Scientist: A lone tryptophan sits in the binding site of our target, a YgiT-type zinc finger protein from Enterobacteriaceae.

The target sequence is MKSVTKPCPICGEDALSFNQTNQLVNIKVKPPTIREVPSVVYVCDTHGWFSLSEQINRLVTSNDDPAAKQKLAVIVKERYVPEQDQPLALKPIESLA

The starting 63-residue minibinder is EELLSKKIYRIKRDGIDITVTIERIRDDDREYYKVITEYEDENGEEWRLISPYPKNAAFLLFN

Modelled complex:
């Protein structure tokens, strides 16, 4: 797995970015259910760590859609935590609504 | 695969208890981090998010 520098989808500043497949596992059922979510992680100095589903990443980076970027900024700010707690941002954002 | 270290964090966010486990793992010549986030959703179901991280991204978690 290799990381690269990409513009933060919210502010455009250089961010560390990498692809991953997140797994959400419901352990209360047997057999446990697994949902894989192909994701793009960003590590932005301003906005911290956040993970977007591949679909949301495409929406905010390819369409030049200011409304989508604004909605993303709100969600990321609501999830923001101090740097030592950044692992909380790992759940992929799958919807801007 | 070989577990090299394990750290467990317990965090409360918006009234929800969240456990984050960070495992440092060696697989052949490569080291990576596995971040396991566990929480109970609003319907009382327990979820585990498992996210592998490259070693260079994990530098930010430990520095």

Colleague: Everything I say about structures and binding comes from computation, not measurement. Each round mutates the parent, the best binder so far.

Scientist: Does I to V at position 50 leave affinity intact?

Colleague: No, predicted affinity drops. I50, in the binder's fourth strand, pairs backbone to backbone with target Q23. Valine is just one carbon smaller, but the variant has no reliable placement, so contacts cannot explain the drop.

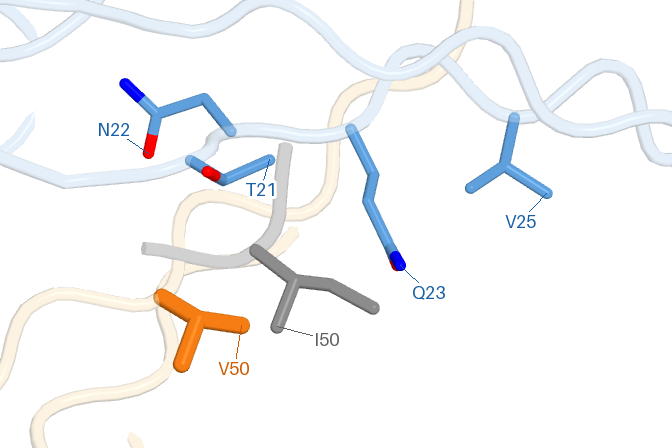
I to V at position 50 near target Q23 and V25, with the old side chain gray, the new orange and target residues blue. These views use one predicted model apiece and draw its polar contacts as dashes; the text counts only contacts that most of the models share.

Scientist: Y to K at position 9: keep or toss?

Colleague: Keep; predicted binding improves, making this the parent. The first-strand tyrosine has no consistent target contact, and lysine only grazes target Q84. Binder P52 gains a backbone hydrogen bond to target Q20, which may help, although binder Y39 and L49 leave target K91 and P92, respectively.

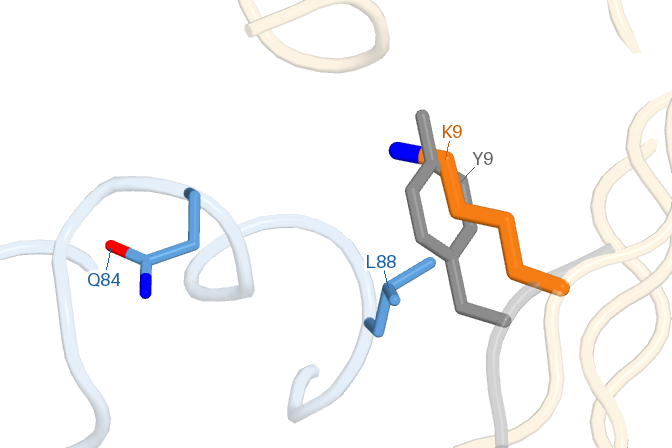
Y to K at position 9, with target Q84 and L88.

Scientist: Verdict on L to P at position 60?

Colleague: Detrimental, as modelled. This loop leucine rests on a hydrophobic patch formed by target F18, V43 and that tryptophan, W49. Proline meets target E83 instead. Binder F59 shifts onto W49, but apparently cannot replace leucine's coverage.

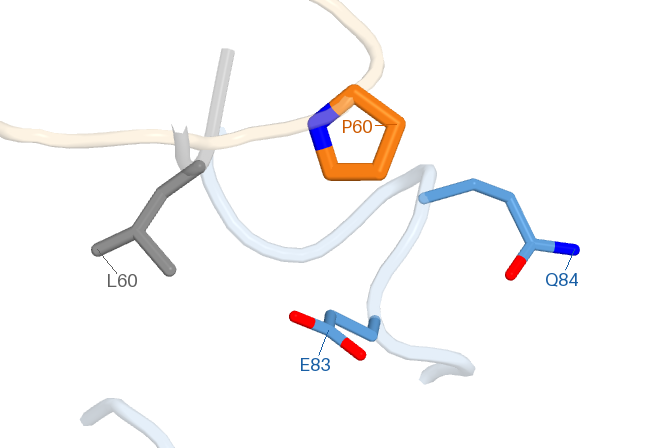
L to P at position 60 near target E83 and Q84, with the old binder overlaid on the new pose.

Scientist: Is S to Y at position 51 tolerated without loss of affinity?

Colleague: No, predicted affinity falls sharply. The fourth-strand serine hydrogen-bonds to target N22, while tyrosine yields no dependable pose. Its ring may be too bulky for that spot.

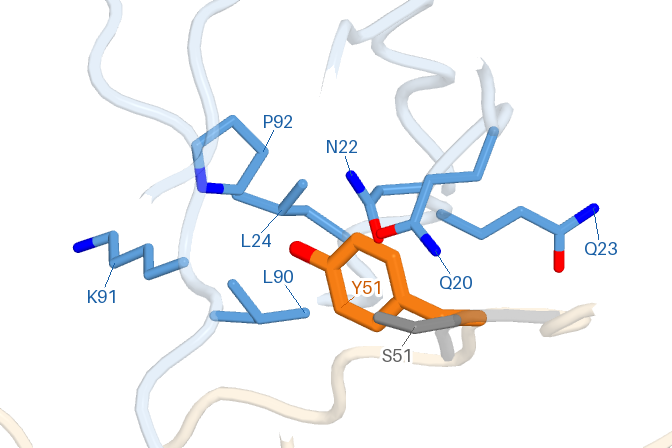
S to Y at position 51 near target N22 and L90, with the variant overlaid on the parent's pose.

Scientist: What's the binding outcome of L to N at position 49?

Colleague: A predicted reduction. This fourth-strand leucine lies against target N22, L24 and K91. Asparagine merely brushes target Q20 through N22, A89 and L90, and binder P52 loses its hydrogen bond. A polar amide probably substitutes poorly for nonpolar packing.

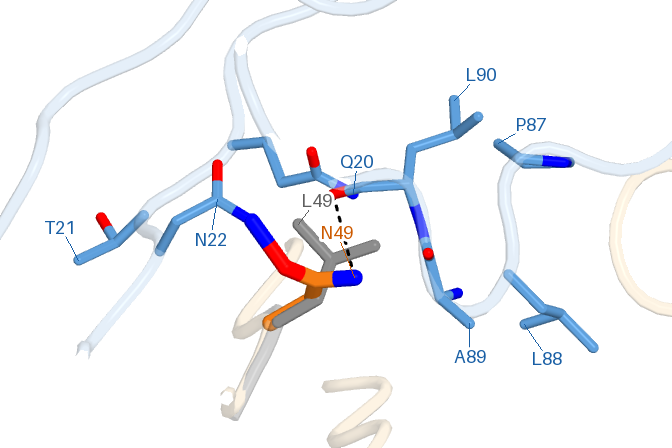
L to N at position 49 near target N22 and L90, with the old binder overlaid on the new pose.

Scientist: Do W to L at position 47, Y to F at position 53 and L to P at position 60 together leave affinity intact?

Colleague: No, computed affinity drops. In the fourth strand, L47 keeps target N26 but loses L24 and V25, while F53 keeps target F18 and L90 and adds W49. P60 again trades the hydrophobic patch for target E83. Proline hurts alone, so it is a plausible cause, but the others' effects remain unresolved.

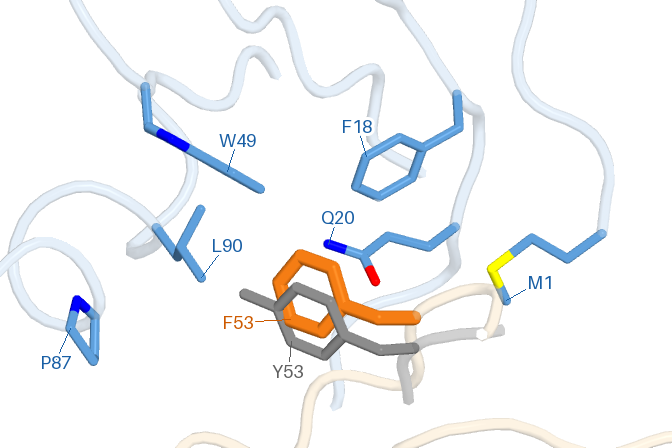
Y to F at position 53, with target F18, W49 and L90.

Scientist: A to T at position 57: keep or toss?

Colleague: Either. Predicted binding is about the same, so the parent stays. Both loop residues touch target F18, and threonine's extra atoms find no new partner.

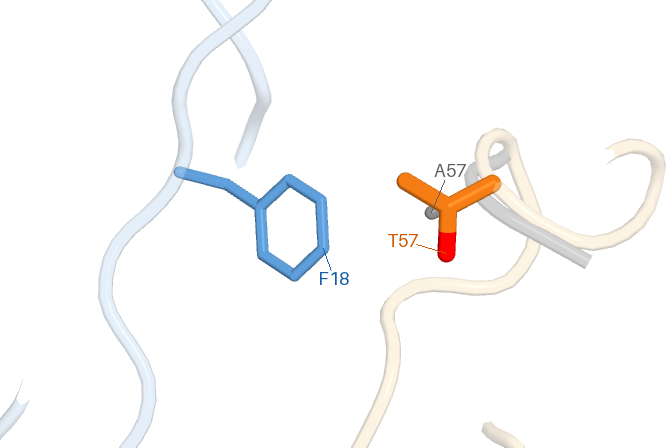
A to T at position 57, with target F18.

Scientist: Verdict on G to L at position 44, L to I at position 49 and Y to F at position 53?

Colleague: Strongly detrimental in the prediction. Position 44 swaps a backbone hydrogen bond to target K28 for contact with I27. Position 49 leaves target N22, L24 and K91 for L90, and position 53 leaves target F18 and L90, just skimming Q20. Binder E46 also loses its backbone pairing with target I27. The fourth strand seems to shift, but no single mutation can be blamed.

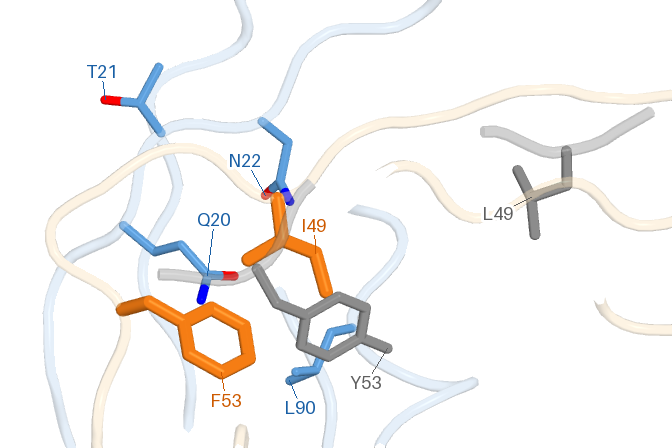
L to I at position 49 and Y to F at position 53 near target Q20 and L90, with the old binder overlaid on the new pose.

Scientist: Is E to D at position 46 tolerated?

Colleague: Yes, with predicted affinity essentially unchanged; the parent stays. Glutamate leans on target I27 and pairs with its backbone, whereas aspartate contacts target K28. Having an acid near that lysine may offset the loss.

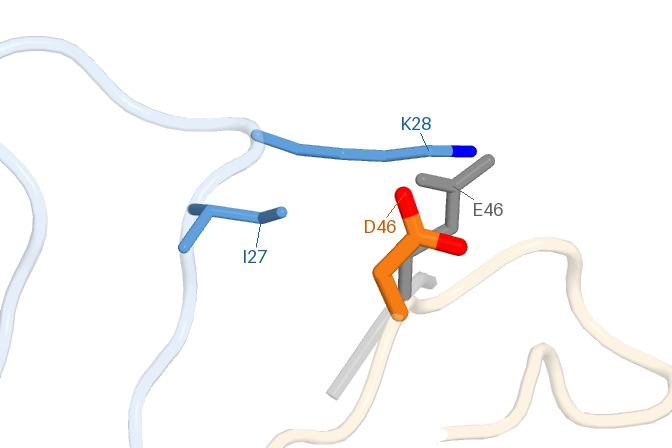
E to D at position 46, with target I27 and K28.

Scientist: What's the binding outcome of P to L at position 54?

Colleague: A large predicted reduction. Just past the fourth strand, proline nestles against target M1 and F18. The leucine variant cannot be placed with confidence. Proline's rigid ring may hold the loop in shape.

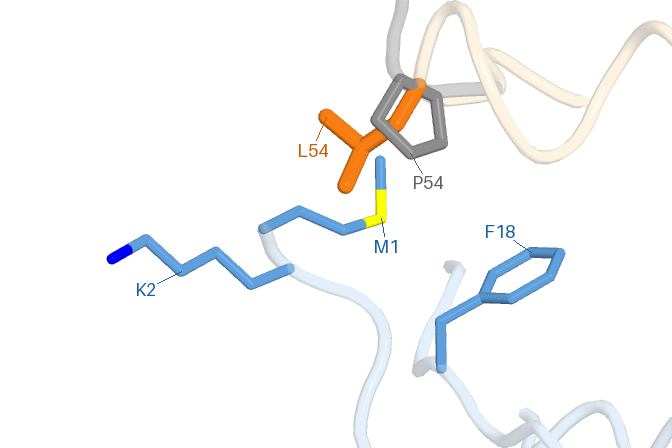
P to L at position 54 near target M1 and F18, with the variant overlaid on the parent's pose.

Scientist: Does I to S at position 50 leave affinity intact?

Colleague: No, modelled affinity drops. Backbone pairing with target Q23 survives, but binder Y53 and F59 lose target L90 and L16, respectively. Since valine also falls short, isoleucine's greater nonpolar bulk may support the strand.

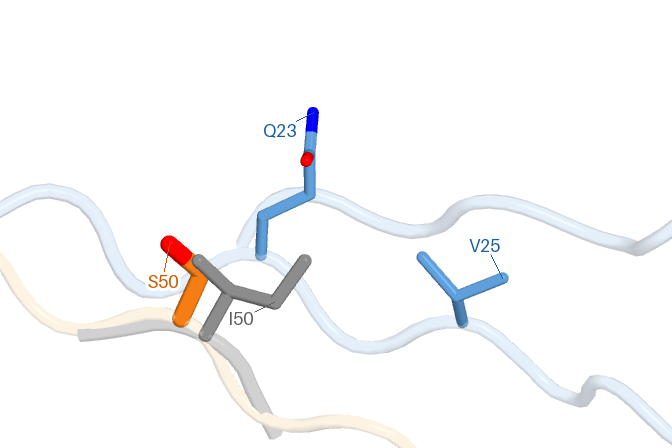
I to S at position 50, with target Q23 and V25.

Scientist: L to V at position 60: keep or toss?

Colleague: Toss; predicted binding worsens. Valine retains target W49 and picks up E83, but loses F18 and V43. It seems too short to span the patch.

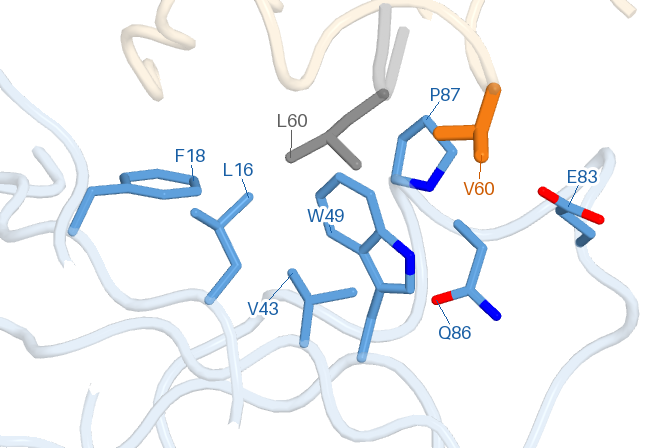
L to V at position 60, with target F18, V43, W49 and E83.

Scientist: Verdict on L to Y at position 60?

Colleague: Detrimental, by prediction. Tyrosine reaches target L16 and W49 but, like proline and valine, misses F18 and V43. Leucine's shape appears to matter more than size alone.

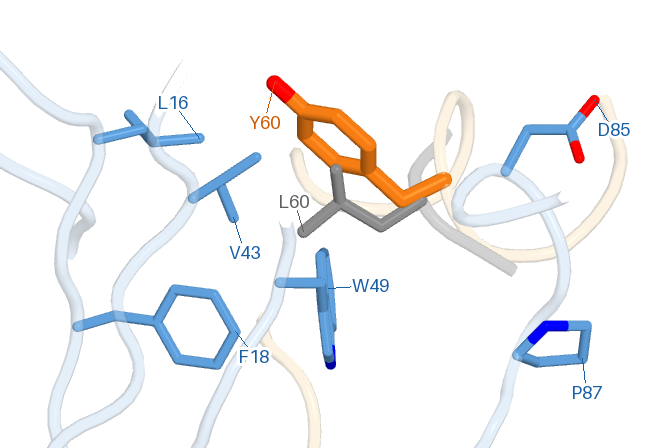
L to Y at position 60, with target L16, F18, V43 and W49.

Scientist: Is N to D at position 56 tolerated?

Colleague: Yes, and predicted affinity even improves, so D56 joins K9 in the parent. The loop asparagine only grazes target K2 and S3, while aspartate hydrogen-bonds to both the backbone and side chain of S3. Carboxylate is a good acceptor, which plausibly outweighs losses elsewhere, including binder E46's pairing with target I27.

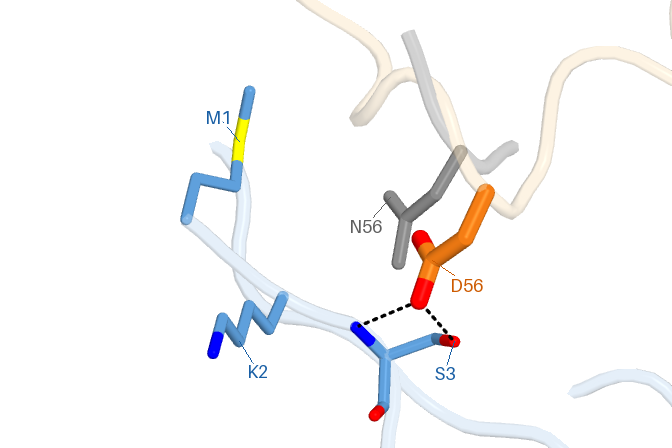
N to D at position 56, with target M1, K2 and S3.

Scientist: What's the binding outcome of P to L at position 54 in this parent?

Colleague: A large computed reduction. Proline's packing on target M1 and F18 gives way to glancing contact with M1 and Q20. Binder P52 and D56 lose hydrogen bonds to target Q20 and S3, respectively, suggesting that proline positions its neighbors.

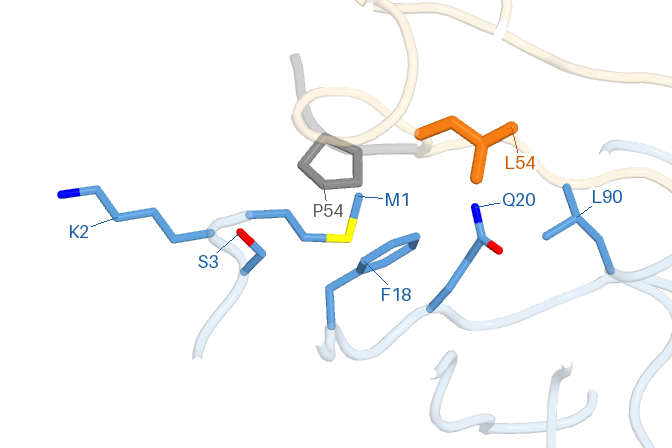
P to L at position 54, with target M1, S3, F18 and Q20.

Scientist: Do T to Q at position 37, W to L at position 47 and N to Q at position 63 together leave affinity intact?

Colleague: Predicted affinity actually increases greatly, and all three carry forward. In the third strand, threonine's packing on target A89 becomes a hydrogen bond from the longer glutamine to that residue's backbone. L47 keeps target L24 and adds N26, while loop position 63 moves from target D85 to P87. Binder E45 regains a hydrogen bond to target N26, and binder E46 and R48 recover target I27. Better strand pairing may contribute, but this round isolates no single mutation.

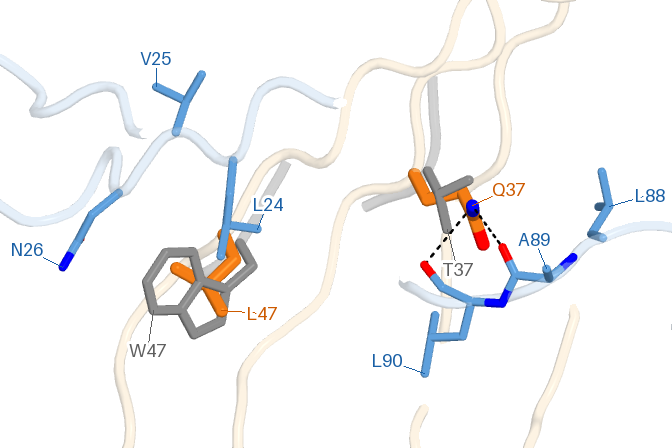
W to L at position 47 and T to Q at position 37, with target L24, N26 and A89.

Scientist: Which design comes out best overall?

Colleague: That one, carrying K9, Q37, L47, D56 and Q63, with far better predicted binding than the start and a confidently modelled interface.

Its sequence is EELLSKKIKRIKRDGIDITVTIERIRDDDREYYKVIQEYEDENGEELRLISPYPKDAAFLLFQ

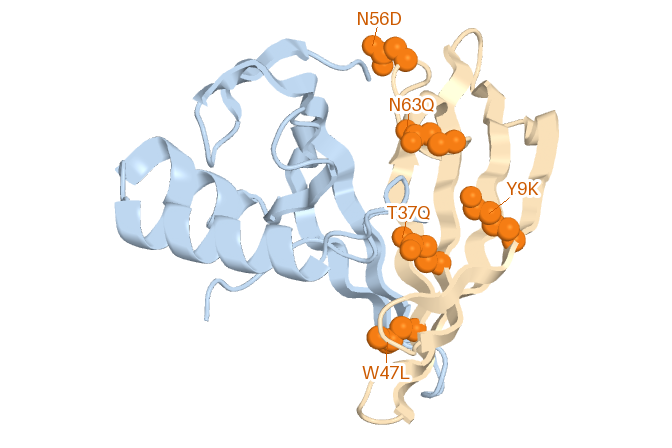
The final complex, with the target pale blue, the binder pale orange and side chains that differ from the start as orange spheres.

Scientist: So what does this target want from a binder?

Colleague: The predictions favor a strand whose backbone pairs with target I27, V25 and Q23 through binder positions 46, 48 and 50. Along it, they prefer leucine at 49 against target L24, isoleucine at 50, and a small hydrogen-bonding serine at 51 facing target N22.

In the following loop, they favor proline at 54 against target M1 and F18, aspartate at 56 for target S3, and leucine at 60 across target F18, V43 and W49. Binder K9 helps for unclear reasons, and Q37, L47 and Q63 are supported only as a group. Aspartate at 46 and threonine at 57 are tolerated.

They disfavor a polar amide at 49, smaller side chains at 50, a bulky ring at 51, leucine at 54, and replacements at 60 that cover less of the hydrophobic patch.